# A helical minibinder against a Eubacteriales metal-binding protein

The starting design is a 66-residue helical minibinder that rests mainly on an acidic loop and the adjoining helix of its target, a metal-binding protein from Eubacteriales.

Target sequence: MTDLEKLKEVALACGFSHVGNLDVDTVQVRIEVRDACAVDKCHAYNKNWVCPPACGTLEECESTMRKYKMGLILQTTGELEDSFDIEGMEELQKNHSQNMHDFTDKAKELYPNSLVLGDSACRYCKDCTYPDAPCRFPNRQSPAMEAYGMVVSDVCRDNDIPYYYGPGTLTYVGCILVE

Starting binder: GRGIRILKRYVAEGNLEAAAEKVRYAASVLLHLGLEQEVARFIRELRENFSPSVAARLIRTVEERR

The predicted pose of the binder on its target:
């Protein structure tokens, strides 16, 4: 039985700004989100082991997700200098990636069968081995929530955690699903 | 702001593809949050800070995200 309160403490210690409960039954999978992910989100389609097509079909992803009942929503919130603060957006995304990497290692030690989903393409390796060689770190793979067809803002709303924390802020979101 | 500064740097380096990638990223963030007025301001900033041909290329990237 997973100790979600302990896992929340671990997540906050890794640097996440906000951590909420995730009830997998609230998640609605949408093909149009997967299609948008495949086309353009981070220009990572068919370029790494965690993005489409390598992460599997949407049906396969949903089948995997539905094996879980609960989890955590993991948020890194930061302030931007203005709405066009590209460097601030990128710095915050790097901070969120670091939080997710640190958390994944700790969470997988506690719950090896957990599923970690991130915000975008994998950032573990400078150059991904896809497609020419197997992933160097298969246990660290974390596909994007959108690759799983999740509408991130709906997942947050339907689980009672804000997606937007007001003007001048930006939040990157990931999650972990546990048994 | 800092956003325009990085774009100016890439354009000055002759790397319009990198500048367009940064514009795509920023546009995605603003549109995902529903901040249409900020998207309009971003387009205006692009027109004001770059030559007509460069601005047109970068604005096309914003419009492709819509």

All structures and effects described here come from computational prediction, and none is measured.

The binder's first helix pairs R2 with target E81 and D85. Its second lays K22, Y25, A26 and V29 along the target helix bearing I86, M89 and E90, and its third sets E38 and F42 against target S83 and F84. Each mutant is built on and compared with the reference, the best design so far, which is initially this one.

## Polar contacts around the interface

Binder E38 lies against target S83 and hydrogen-bonds to it. After E38F, the binder is predicted to hold the target more loosely than the reference does. The mutant has no reliably modelled placement, so its contacts are unknown, although a phenyl ring cannot make the glutamate's hydrogen bond.

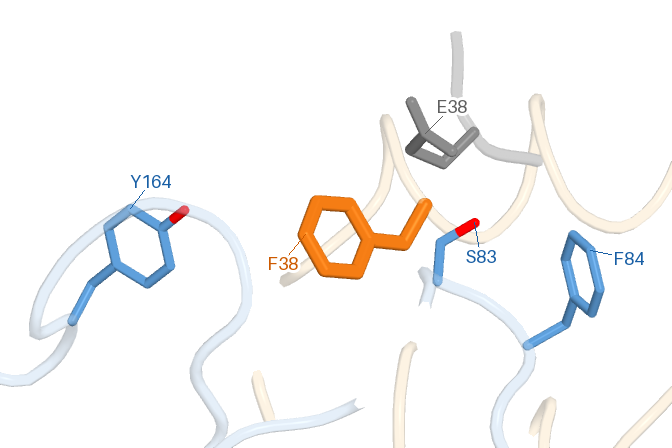
E38F, with the old side chain in gray, the new one in orange, and target S83, F84 and Y164 in blue. Each close-up shows one of several predicted models, with close polar atoms joined by dashes; the description keeps to bonds found in a majority of the models.

R2N replaces the binder arginine that forms salt bridges with target E81 and D85. In the prediction, this mutant looks like a step backward. Its position on the target is also uncertain, but a short, neutral amide is plausibly a poor partner for such an acidic loop.

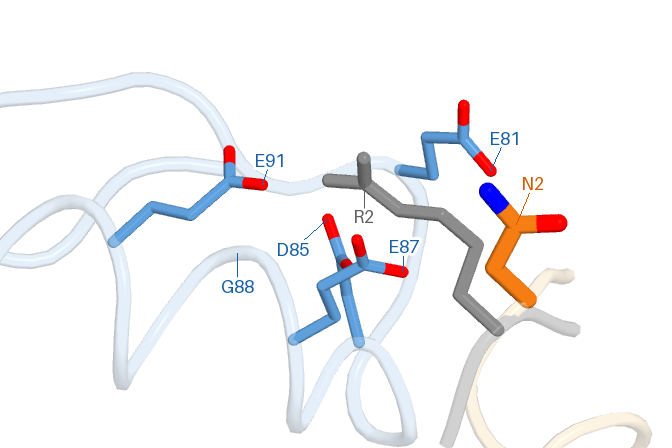
R2N beside target E81, D85, E87 and E91.

Binder R65, on the fourth helix, forms a salt bridge with target D40. Following R65V, the target is expected to be bound far better, and this mutant becomes the reference. The valine only grazes target K41. Elsewhere, binder I4 now meets target D82, binder Y25 hydrogen-bonds to target E90, and binder L30 reaches target M89, while some other packing is lost. Giving up a peripheral salt bridge may let the main interface settle better, but the local contacts do not explain so large a gain.

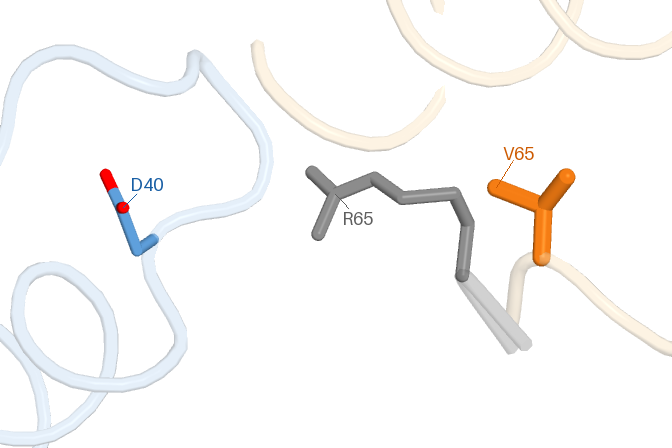
R65V beside target D40.

## Around the target's acidic loop

I43H changes a residue on the binder's third helix that has no lasting contact with the target. Predicted affinity is diminished relative to the reference. The histidine makes no lasting contact either. Binder V23 and A26 gain packing against target F84, but binder R2 loses its salt bridge to target E81, which suggests an indirect effect on how the helices sit.

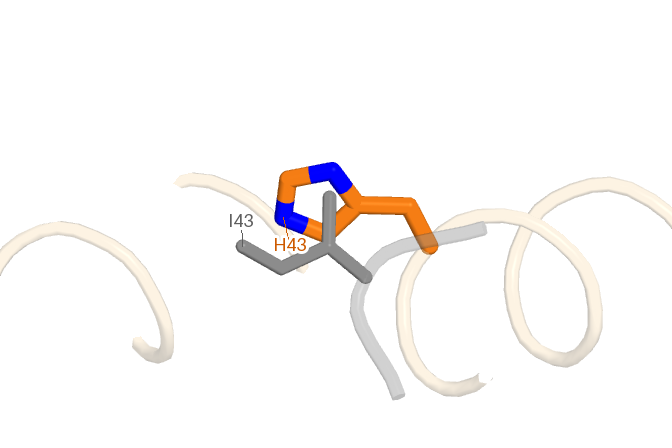
I43H, with no target residue near enough to be drawn.

G1H and I4Y together alter the binder's amino terminus, where both original residues hydrogen-bond through their backbones to target D82. Binder I4 also rests against target D82 and F84. After these mutations, the modelled hold on the target is far looser than that of the reference. No dependable arrangement of the complex emerges. The larger side chains may crowd a close backbone approach, though neither can be blamed alone.

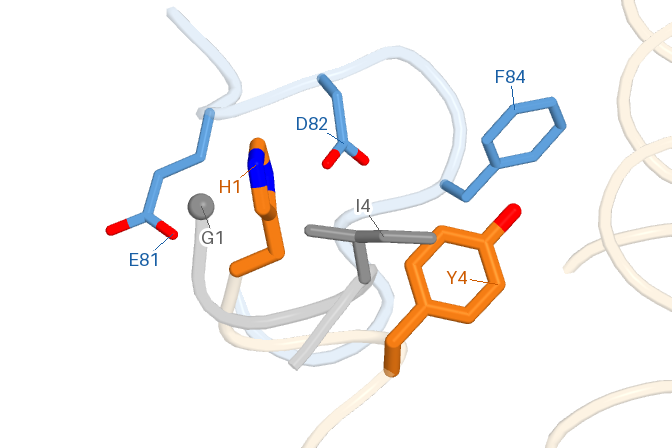
G1H and I4Y beside target E81, D82 and F84.

## The faces of the binder helices

L33Y changes a binder leucine that touches target L170 and makes a backbone hydrogen bond to target Y163. As computed, the mutant looks like a large step backward. The tyrosine keeps the backbone bond but lies against target Y163 and Y172 instead of L170, while binder L35 loses contact with target Y163. The ring probably disturbs packing that suits a smaller, aliphatic side chain.

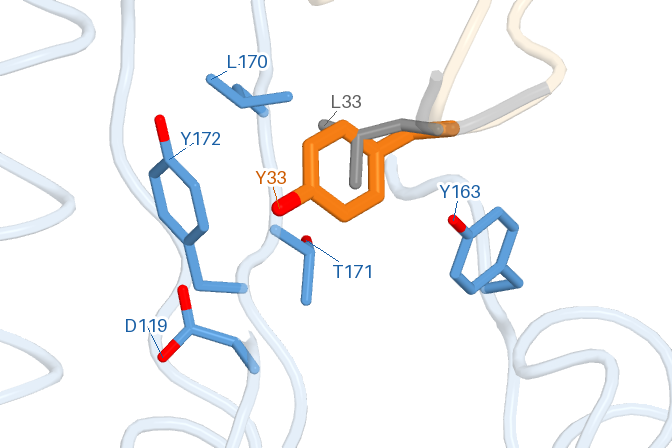
L33Y among target D119, Y163, L170 and Y172.

R2K and L7R both fall on the binder's first helix, where R2 pairs with target E81 and D85 and binder L7 touches target F84. Following the two mutations, the target is predicted to be bound far worse than by the reference. The lysine keeps the salt bridge to target E81 but not to D85. The new arginine hydrogen-bonds to the backbone of target F84, touches I86 and pairs with E87. These gains apparently cannot offset the lysine's reduced contacts, the loss of leucine packing, or both.

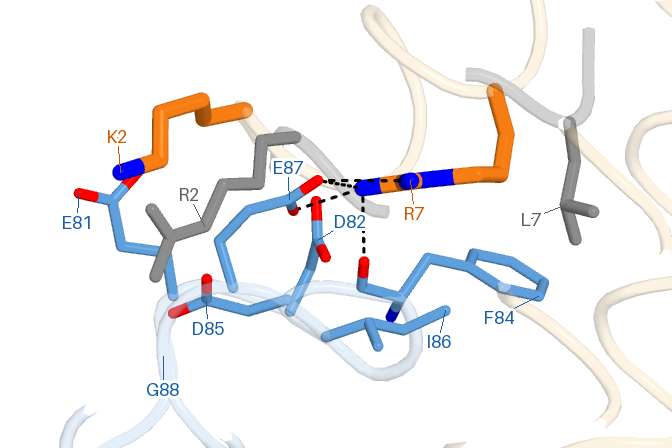
R2K and L7R beside target E81, F84, D85, I86 and E87.

V29Y enlarges a binder residue that sits against target M89. Predicted affinity falls far below that of the reference. The tyrosine reaches target L80, M89 and L170 and hydrogen-bonds to the backbone of target T169. However, the binder shifts, and its G3 and I4 lose their backbone bonds to target D82. The ring seems to win local contacts at the expense of the overall fit.

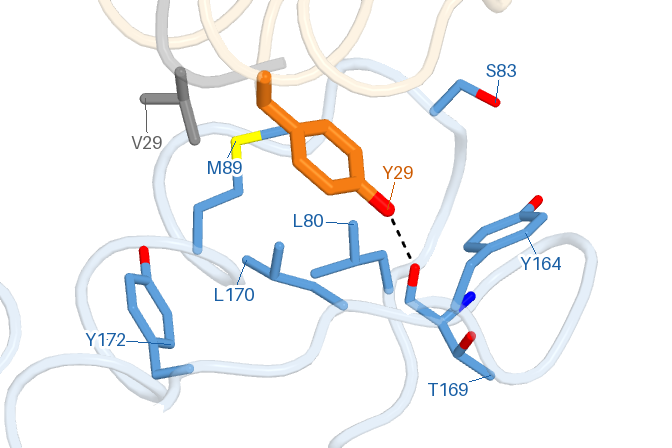
V29Y among target L80, M89, T169 and L170.

## The surroundings of target F84

Binder L46 leans on target F84. After L46N, the binder is expected to hold the target more loosely than the reference does. The asparagine scarcely reaches the ring, and binder R2 loses its salt bridge to target E81. A polar amide is likely a poorer cover than leucine for this aromatic surface.

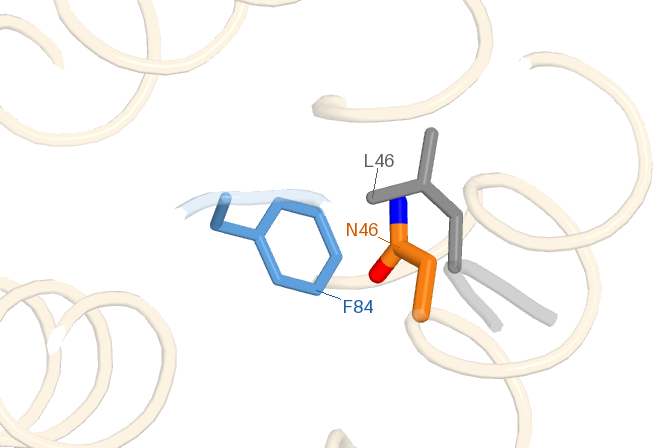
L46N beside target F84.

Binder L7 meets the same ring from the first helix. The L7I mutant looks like a wash in the prediction, so the reference keeps leucine. Isoleucine also packs against target F84, suggesting that either hydrophobic shape serves here.

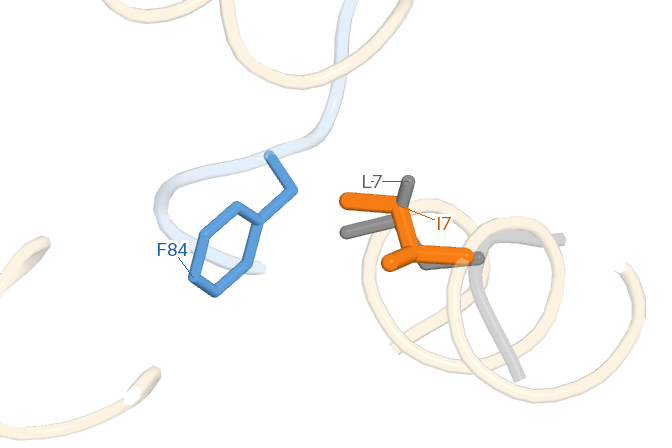
L7I beside target F84.

## The helix edge at target I86 and E87

Binder K22 lies along target I86. Following K22R, the target is predicted to be bound better, and the reference now carries both R65V and K22R. The arginine keeps that packing and adds a salt bridge to target E87. Its longer reach and broad charged group probably let it serve the hydrophobic and acidic neighbors at once.

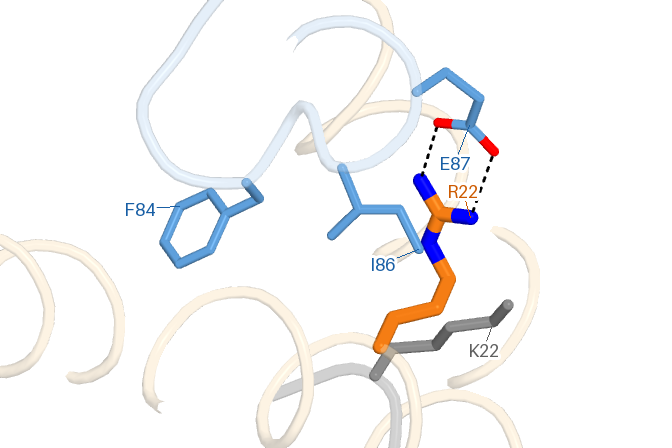
K22R beside target F84, I86 and E87.

R22A trims this binder side chain, which spans target I86 and E87, to a methyl group. Computed affinity is diminished against the reference, so arginine stays. The alanine only brushes target I86 and cannot form a salt bridge. Binder R2 picks up salt bridges to target E87 and E91, but these apparently do not replace a long, positive side chain at binder position 22.

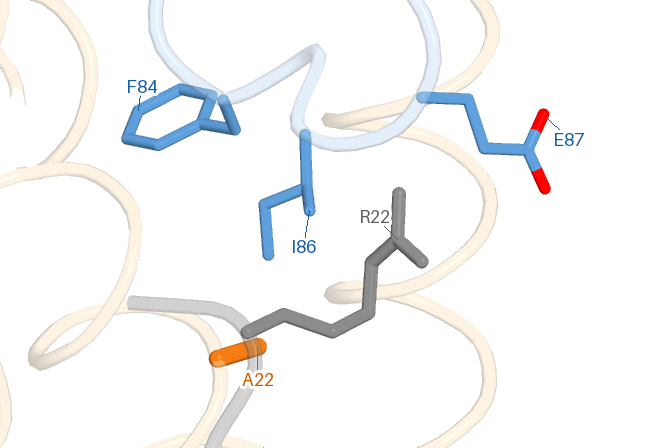
R22A beside target F84, I86 and E87.

Binder I6 makes only glancing contact with target E87. After I6H, the modelled binder holds the target about as tightly as the reference does, and the mutation is not carried forward. The histidine is just as marginal a neighbor of target E87, consistent with a position that contributes little.

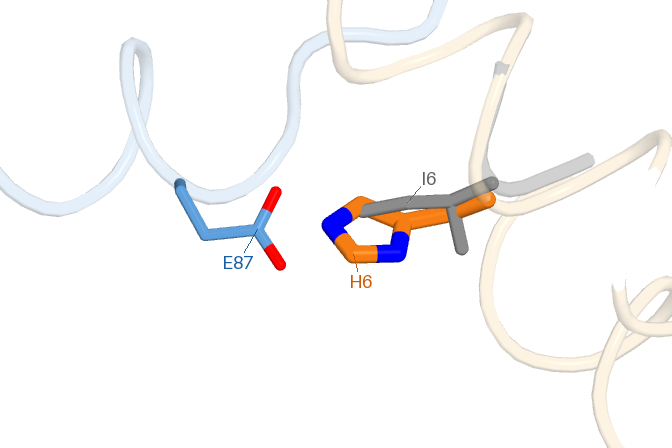
I6H beside target E87.

## The binder's third helix at target S83

F42Q and I43H change adjacent binder residues. The phenylalanine covers target S83 and F84, whereas the isoleucine has no persistent target contact. The double mutant looks like an improvement in predicted binding and becomes the reference. The glutamine keeps the packing and adds a hydrogen bond to the backbone of target S83, while the histidine remains unengaged. Binder V23 and A26 also meet target F84, and binder L30 regains target M89. I43H alone is unfavorable on an earlier reference, but F42Q is never tested alone, so the gain belongs to the pair.

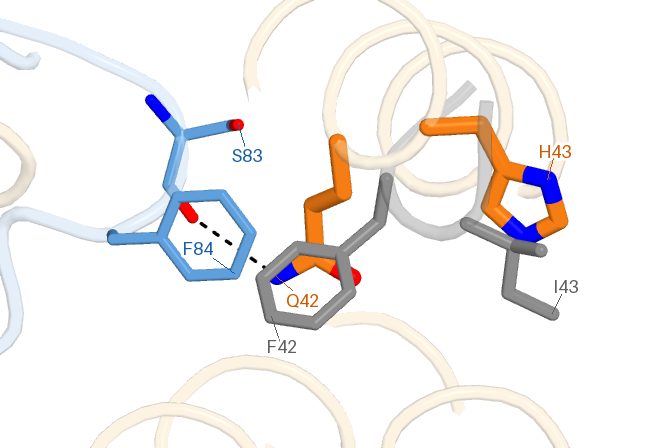
F42Q and I43H beside target S83 and F84.

Q42M replaces the binder glutamine that touches target S83 and F84 and bonds to the S83 backbone. Following this mutation, the target is expected to be bound about as well as by the reference, which keeps glutamine. Methionine preserves the packing without the hydrogen bond. That bond therefore seems dispensable, and a flexible side chain of this length may be what matters.

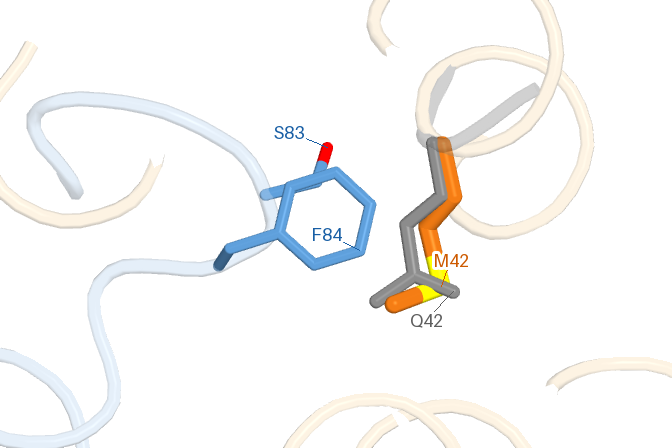
Q42M beside target S83 and F84.

## The interface as a whole

The best design combines K22R, F42Q, I43H and R65V. Its interface is modelled with confidence, and it is predicted to bind far better than the starting design.

Final binder: GRGIRILKRYVAEGNLEAAAERVRYAASVLLHLGLEQEVARQHRELRENFSPSVAARLIRTVEEVR

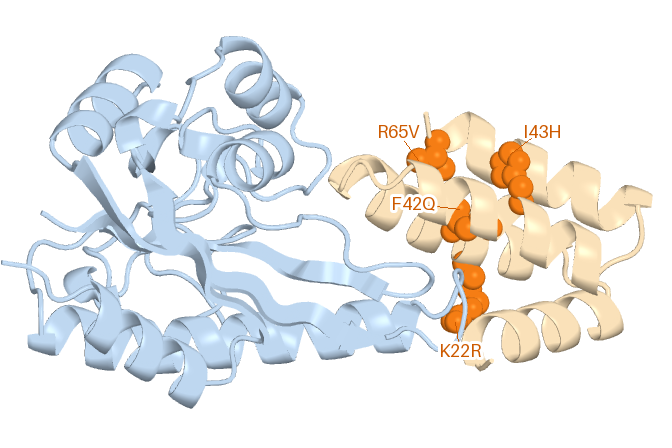
The final complex, with the target in pale blue, the binder in pale orange, and side chains that differ from the start as orange spheres.

The predictions favor a binder that surrounds target F84 with aliphatic side chains, here I4, L7, V23, A26 and L46, and covers target M89 and L170 with others of modest size, here V29, L30 and L33. They favor arginine at binder positions 2 and 22, facing the target's acidic residues, and an amino terminus whose backbone can approach target D82. Binder position 38 does better with glutamate than phenylalanine, and in the final complex it hydrogen-bonds to target Y164 and the backbone of target G168. Glutamine or methionine suits binder position 42 alongside H43, and valine is preferred to arginine at position 65, away from the main interface.

The predictions argue against tyrosine at binder positions 29 and 33, rings at positions 1 and 4 together, the R2K and L7R pair, I43H on its own, and asparagine at position 46. Added contacts appear to help only when the packing around target F84 and the hold on its acidic loop are preserved.